# Fitting a minibinder to a bacterial pseudouridine synthase

How can a small helical protein cover a surface that is both oily and charged? This site on a bacterial pseudouridine synthase places isoleucine, leucine and tyrosine side chains among glutamates and other polar groups. A binder has to shield the nonpolar parts from water without burying charges that lack a partner.

Target sequence: MEIKILYEDENLIAVNKPEGIAAIPENDKTVASLYNLLSEKYSKKIYIVHRLDKEVSGVMLFAFNGETHRELSLLFESRNVHKTYKALVIGKPEYEEGIINNPLRQFGSGRMGVDEKKGKPSETYYEVLNYYDVHTLVKLNPLTGRRHQLRVHMYSIGCPIAGDLKYGNREIQKKYPRLMLHAESISFEYGGRTFKLRAEAPDSFSQVLENINDNFIL

Starting binder, 92 residues: QKFFFLVFLGGSPAMQKFFQAFLEFLREQAGGDEKTARKNFREFAKELLKEFRENKDKYSEEEKKLFRRLMRFMFRNFLSLYRHMRRIKKAR

Co-folded model of the target and the binder:
């Protein structure tokens, strides 16, 4: 498997994670994760500073040493890392731009969902980039980093992310070749520098957009 | 970053009004704690969006684009700007 490197220096690396690969090791040790592949490639200890869902593609950071790991982890915890996603959703949001701030929690099944009483604060800003017949391309900016946040928030407003087998109508969702969610960019201040790192959408994402833009049925 | 964003407002009085409201909001919050400021920012952002939507047909397409840039800017920079303004108040 080929992992595209977006940026690399002695302290950190940014990659374009393919959809369908876990970011960190899973219980089944016979299944390679992005962490394992990078550890083998560089033959040194790599530190996890944040995660993307297995099904999500896009920019993901790792640290090459303990100090960078600690500093980047603090940036994520203090919400000083700014993330932009692109998503294709099924349906049409009521507004061209909006704020979704329903609190989220994990339920017994492992599913995330809205819970106004017991949920943790969660904020997502969205804006429409383009309308298609029955789909909408949106830009998403999460202010918080709850598990499955973007997937649950878009689902909660009636516009599930296309290809989401967990949040949405399974008969419709299984027709898409992938979860249509891509971590397009990340920015932060570190070591006196401004980092702005961008991952181009993979062919698997772009091809779906081309198909629906030409009015082809998935 | 703040300086370049002001330049991008393109001289639109309506969009400058929204940005000024955000600056006033930040000043009002700088004397309080971060948890409360974050909660109040949620409500402020919703109110700003509501005002924009209620008058959306009065804006040009360029002004609509500027508003969306402003929303992204506020979402992205609220915490850092709040913390900066709070540090300035403590130094006084």
């Amino acid at each position: 498997m080929e992992i595209k490197i977006l940026y690399e220096d002695e302290n950190l690396i940014a990659v374009n994670k393919p959809e369908g690969i876990a970011a960190i090791p899973e219980n089944d040790k016979t299944v390679a994760s992005l962490y394992n592949l990078l550890s083998e490639k560089y033959s040194k200890k790599i530190y996890i500073v944040h995660r993307l869902d297995k099904e999500v593609s896009g920019v993901m950071l790792f640290a090459f040493n303990g100090e960078t790991h600690r500093e980047l982890s603090l940036l994520f915890e203090s919400r000083n890392v700014h993330k932009t996603y692109k998503a294709l959703v099924i349906g049409k949001p009521e507004y061209e731009e909006g704020i979704i701030n329903n609190p989220l929690r994990q339920f017994g099944s492992g599913r995330m969902g809205v819970d106004e009483k017991k949920g943790k604060p969660s904020e997502t800003y969205y804006e429409v980039l383009n309308y298609y017949d029955v789909h909408t391309l949106v830009k998403l900016n999460p202010l918080t980093g709850r598990r499955h946040q973007l997937r649950v928030h878009m689902y909660s407003i009636g516009c599930p992310i296309a290809g989401d087998l967990k949040y949405g109508n399974r008969e419709i969702q299984k027709k898409y070749p992938r979860l249509m969610l891509h971590a397009e960019s990340i920015s932060f201040e570190y070591g006196g520098r401004t980092f702005k790192l961008r991952a181009e959408a993979p062919d698997s994402f772009s091809q779906v957009l081309e198909n629906i833009n030409d009015n082809f049925i998935l | 970053q703040k300086f370049f964003f002001l330049v991008f407002l393109g001289g639109s009085p309506a969009m400058q009004k929204f940005f000024q409201a955000f600056l006033e909001f930040l000043r009002e919050q700088a004397g309080g704690d971060e948890k409360t400021a974050r909660k109040n920012f949620r409500e402020f952002a919703k109110e700003l969006l509501k005002e924009f939507r209620e008058n959306k047909d009065k804006y040009s397409e360029e002004e609509k684009k500027l508003f969306r840039r402003l929303m992204r800017f506020m979402f992205r920079n609220f915490l850092s700007l709040y913390r900066h303004m709070r540090r300035i108040k403590k130094a006084r």

All structures and changes in binding described here are computed predictions, with no laboratory measurement behind them. Each trial alters the parent sequence, meaning the best design so far, and every mutation is in the binder.

## Trial 1: R68E

Problem: The starting binder has no reliable placement on the target, so R68, in helix 4, has no known partners. What does reversing its charge with R68E do?

Solution: The variant ranks lower and is dropped. It has no reliable placement either, so contacts cannot explain the result.

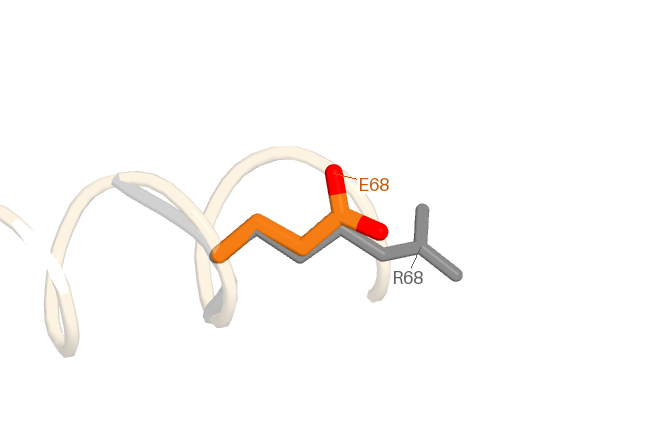
R68E is shown with the old binder laid onto the new pose, the old side chain gray and the new one orange; target residues, blue in close-ups, are too distant to draw here. Dashes in these pictures mark polar contacts in a single prediction; the description keeps to bonds found in a majority of the models.

## Trial 2: R68M

Problem: R68M replaces the same arginine with a flexible, nonpolar side chain. How does removing the charge compare with keeping it?

Solution: Predicted binding is weaker, and R68 stays. The pose remains uncertain, leaving no structural explanation.

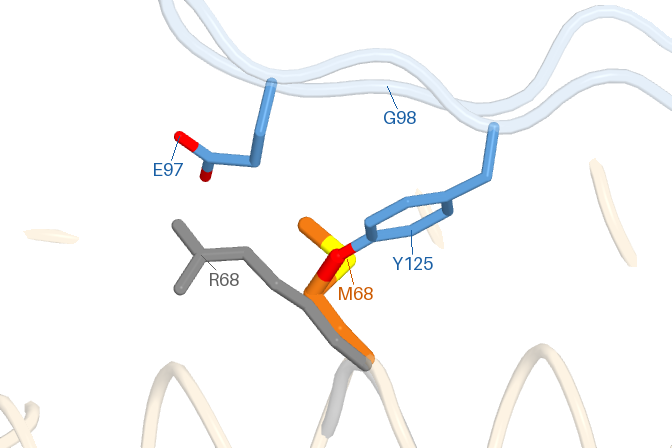
R68M is shown near target E97, G98 and Y125, with the old binder laid onto the new pose.

## Trial 3: R68L, M71E, F75Y, R76H

Problem: In helix 4, still without defined contacts, R68L and R76H remove arginines, M71E adds an acid and F75Y adds a hydroxyl. How does this less positive helix fare?

Solution: It scores below the parent sequence and is discarded. No trustworthy interface appears, and the four effects cannot be separated.

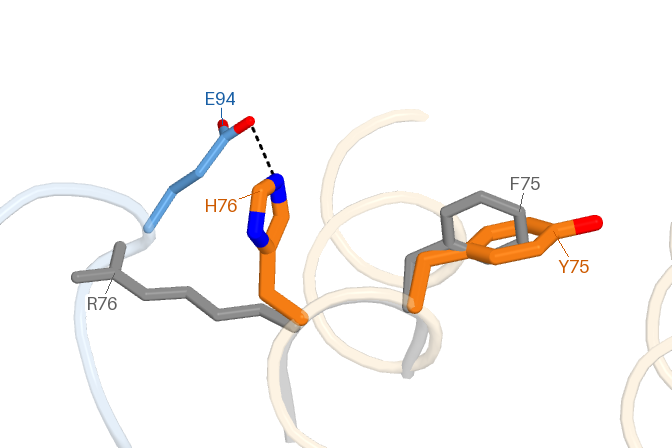
R76H and F75Y are shown with target E94, with the old binder laid onto the new pose.

## Trial 4: R38Q, L49E, K56N, R76A

Problem: R38Q, L49E and K56N in helix 3 join R76A in helix 4, all at positions without established partners. What follows from losing three positive charges and making a leucine acidic?

Solution: This design ranks lower, so the starting binder remains the parent sequence. With the pose still unresolved, the cause is unclear.

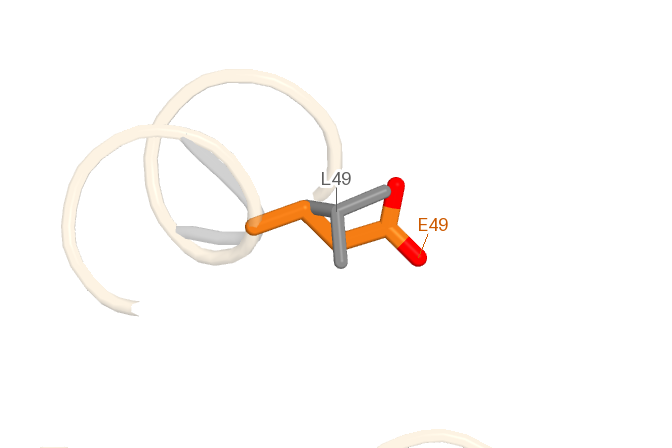
L49E is shown with the old binder laid onto the new pose and no target residue close enough to draw.

## Trial 5: R38Q, R53H, K56R, F75I

Problem: Helix 3 receives R38Q, R53H and K56R, while F75I trades a ring for a branched side chain in helix 4. None of the old residues has dependable contacts. What is the effect?

Solution: Predicted binding is far stronger, and all four mutations are carried forward. The binder now adopts a defined pose, with its I75 against target Y125 and L143. Binder H53 rests on target Y95 and hydrogen-bonds to E97, including its backbone. Binder R56 also meets Y95 and forms salt bridges with target E96 and E97, while binder Q38 grazes target S78 and R79.

Nonpolar packing combined with partners for the acidic residues plausibly explains the gain, but no single mutation can take the credit.

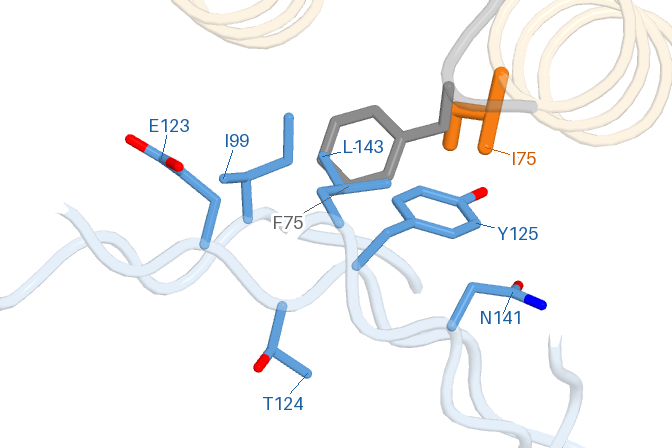
F75I is shown with target I99, E123, T124, Y125, N141 and L143.

## Trial 6: H53W, M71W, I75Y, R76F

Problem: Binder H53 engages target Y95 and E97. In helix 4, M71 touches target Y125, I75 touches Y125 and L143, and R76 contacts H82 and hydrogen-bonds to S187. What happens when H53W, M71W, I75Y and R76F put large aromatics at all four positions?

Solution: The variant scores far below the parent sequence and is set aside. It no longer has a reliable pose. The rings may crowd the interface or remove useful hydrogen bonds, though their individual roles are unknown.

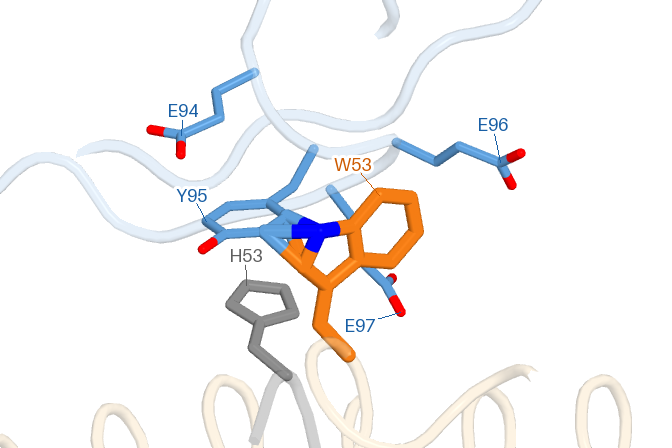
H53W is shown with target E94, Y95, E96 and E97.

## Trial 7: K46I

Problem: K46, in helix 3, lies against target N101. How does K46I, which makes it branched and nonpolar, affect the design?

Solution: The design ranks higher, and K46I is kept. I46 retains the N101 contact and adds target I99, although binder F52 loses its packing on target E97. Covering the nonpolar I99 with another hydrocarbon side chain is the likely benefit.

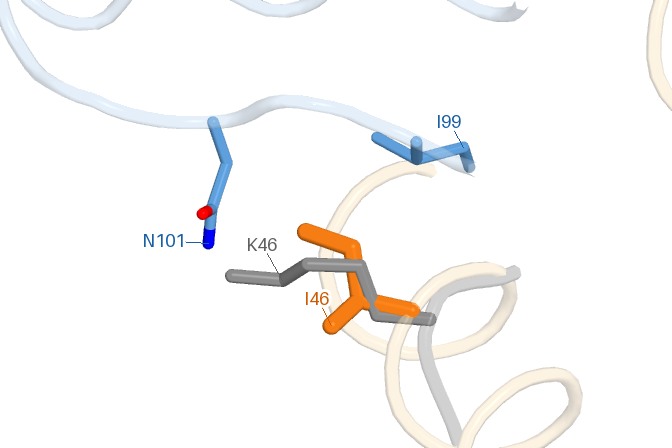
K46I is shown with target I99 and N101.

## Trial 8: V7R

Problem: V7, in helix 1, makes no consistent contact with the target. What does adding a long, positive side chain with V7R do?

Solution: Predicted binding is essentially unchanged, and V7 stays. R7 finds no lasting partner either, probably because this position lies outside the interface.

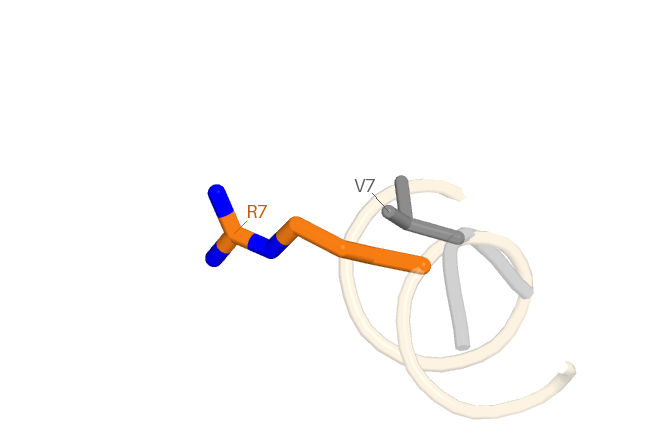
V7R is shown with no target residue close enough to draw.

## Trial 9: Q38V, L49N

Problem: In helix 3, Q38 now hydrogen-bonds to the backbone of target S78, and L49 sits against target G98 and I99. What if Q38V makes the first nonpolar and L49N makes the second polar?

Solution: The pair ranks far lower, and neither mutation is kept. The pose becomes uncertain. Valine cannot supply the side-chain hydrogen bond, and asparagine is a poor match for I99, so either change or both could be responsible.

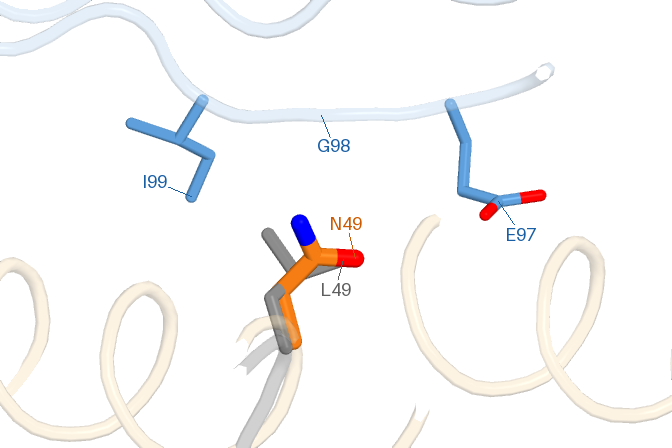
L49N is shown with target E97, G98 and I99, with the variant laid onto the earlier design's pose.

## Trial 10: E43K

Problem: E43, in helix 3, has no steady partner on the target. How does the charge reversal E43K fare?

Solution: It scores above the parent sequence and is adopted. K43 has no steady partner either, but neighbouring binder R42 gains packing against target L143. The effect may be indirect, through a small shift of the helix or a more favorable overall charge near an acidic surface.

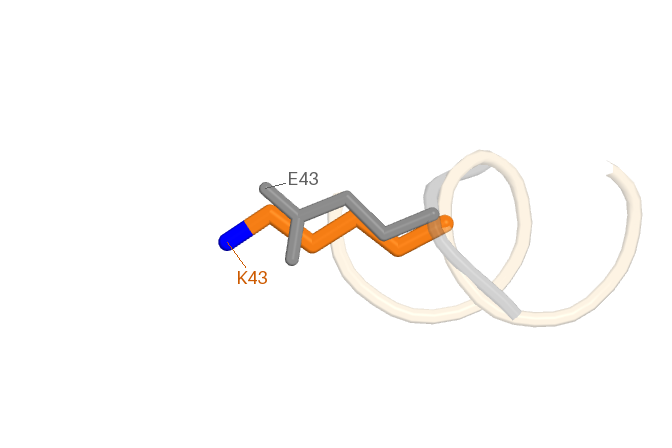
E43K is shown with no target residue near enough to include.

## Trial 11: L49F

Problem: Binder L49 now lies across target E97, G98 and I99. What comes of L49F, which keeps the position nonpolar but enlarges it?

Solution: Predicted binding is far weaker, so leucine remains. The binder loses its defined placement. A rigid ring is probably too bulky where helix 3 approaches the target strand.

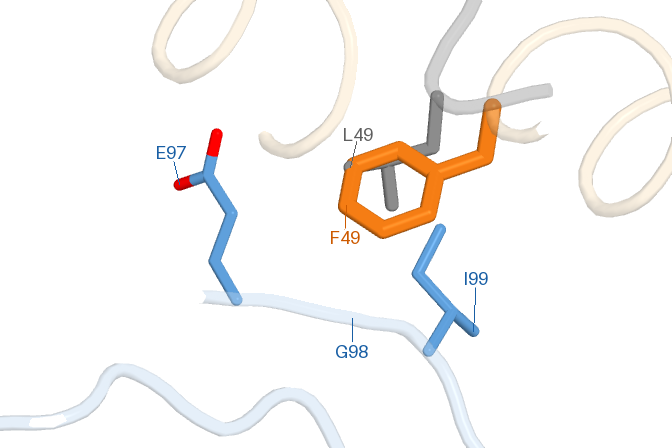
L49F is shown with target E97, G98 and I99.

## Trial 12: L79G

Problem: L79, in helix 4, leans on target N80. What happens when L79G removes its side chain?

Solution: The variant ranks higher and becomes the parent sequence. G79 only brushes N80. The backbone of binder R76 regains a hydrogen bond to target H82, while binder Q38 loses its bond to target S78. Glycine usually destabilizes helices, but shedding bulk beside a polar loop may let this helix settle more favorably.

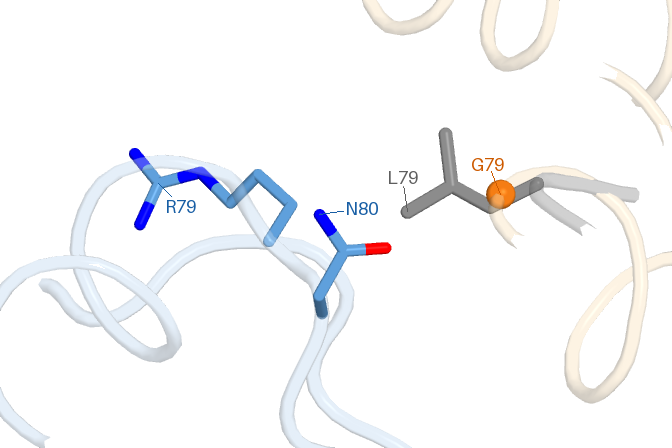
L79G is shown with target R79 and N80.

## Trial 13: A45L, L49V

Problem: One turn apart in helix 3, A45 just reaches target I99, and L49 covers target E97, G98 and I99. How does redistributing bulk with A45L and L49V turn out?

Solution: Predicted binding is stronger, and both mutations are retained. L45 lightly touches target I99 and L143, while V49 packs against I99 alone. The pair may follow the target's contours better, consistent with limited room at position 49, but neither mutation is tested alone.

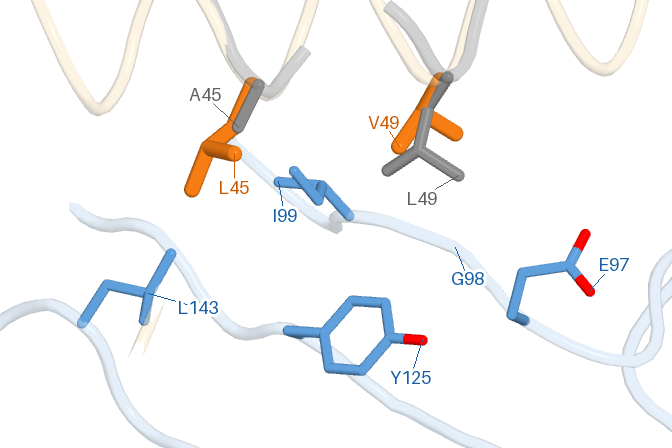
L49V and A45L are shown with target E97, G98, I99, Y125 and L143.

## Trial 14: E61S

Problem: E61, in helix 4, sits near another negative residue, target E96. What does neutralizing it with E61S do?

Solution: The two designs rank about equally, and E61 stays. S61 makes no persistent target contact. Any repulsion it relieves is probably small, perhaps because water screens the charges.

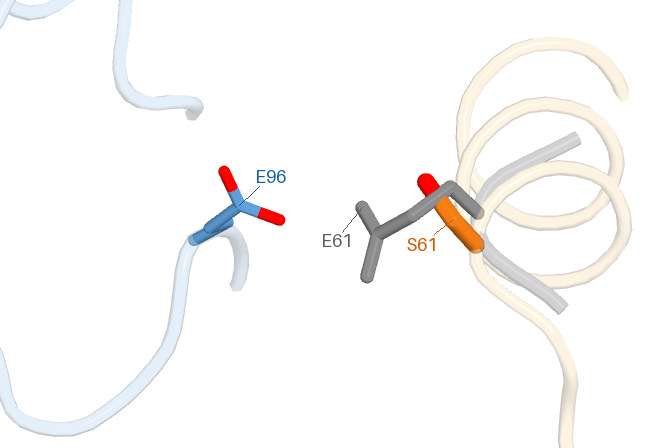
E61S is shown with target E96.

## Trial 15: R76E

Problem: R76, in helix 4, hydrogen-bonds through its backbone to target H82. What follows when R76E reverses its charge?

Solution: The variant scores about level with the parent sequence, which is retained. E76 makes the same bond, and a backbone interaction plausibly depends little on the side chain.

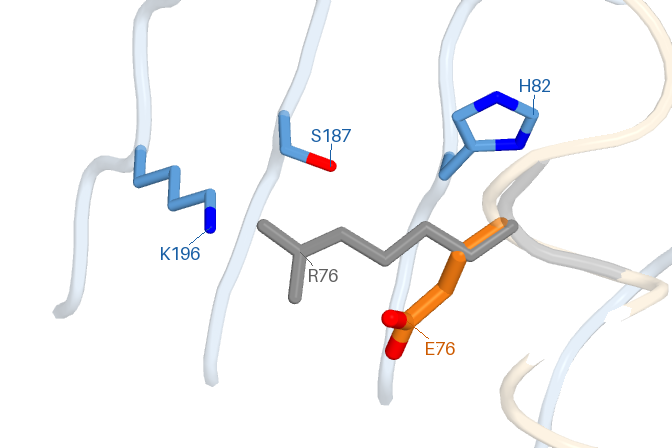
R76E is shown with target H82, S187 and K196.

## What this target wants from a binder

The best design comes from trial 13 and ranks far higher than the start, with a confidently predicted interface. It carries R38Q, E43K, A45L, K46I, L49V, R53H, K56R, F75I and L79G.

Final sequence: QKFFFLVFLGGSPAMQKFFQAFLEFLREQAGGDEKTAQKNFRKFLIELVKEFHENRDKYSEEEKKLFRRLMRFMIRNFGSLYRHMRRIKKAR

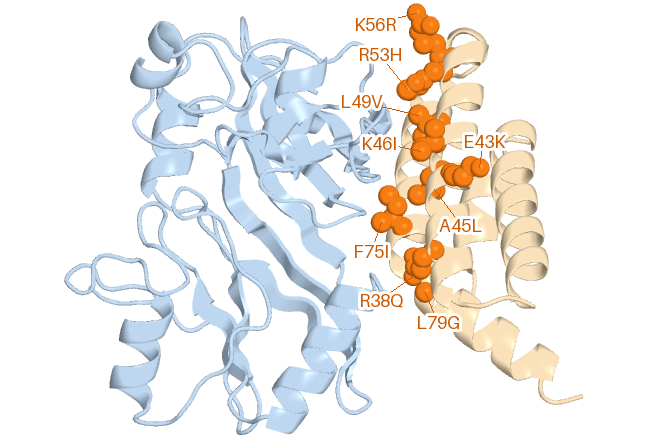
The final complex is shown with the target pale blue, the binder pale orange and side chains that differ from the start as orange spheres.

The predictions favor a core of medium-sized nonpolar side chains on helices 3 and 4. Binder I46, V49 and M71 gather around target I99, M71 and I75 meet Y125, and I75 also covers L143.

Around that core, they favor polar and positive partners. Binder H53 and R56 rest on target Y95, with H53 hydrogen-bonding to E97. In the final model, salt bridges link binder R68 to target E96 and E97, binder R72 to target E127, and binder R42 to target E123, although these pairings are not tested individually in that pose. Single mutations support isoleucine at binder position 46, lysine at 43 and glycine at 79, while the changes tried alone at 7, 61 and 76 matter little.

The predictions argue against phenylalanine at binder position 49. Less certainly, because the mutations come in groups, they also argue against a polar residue there and against loading positions 53, 71 and 75 with large aromatic rings.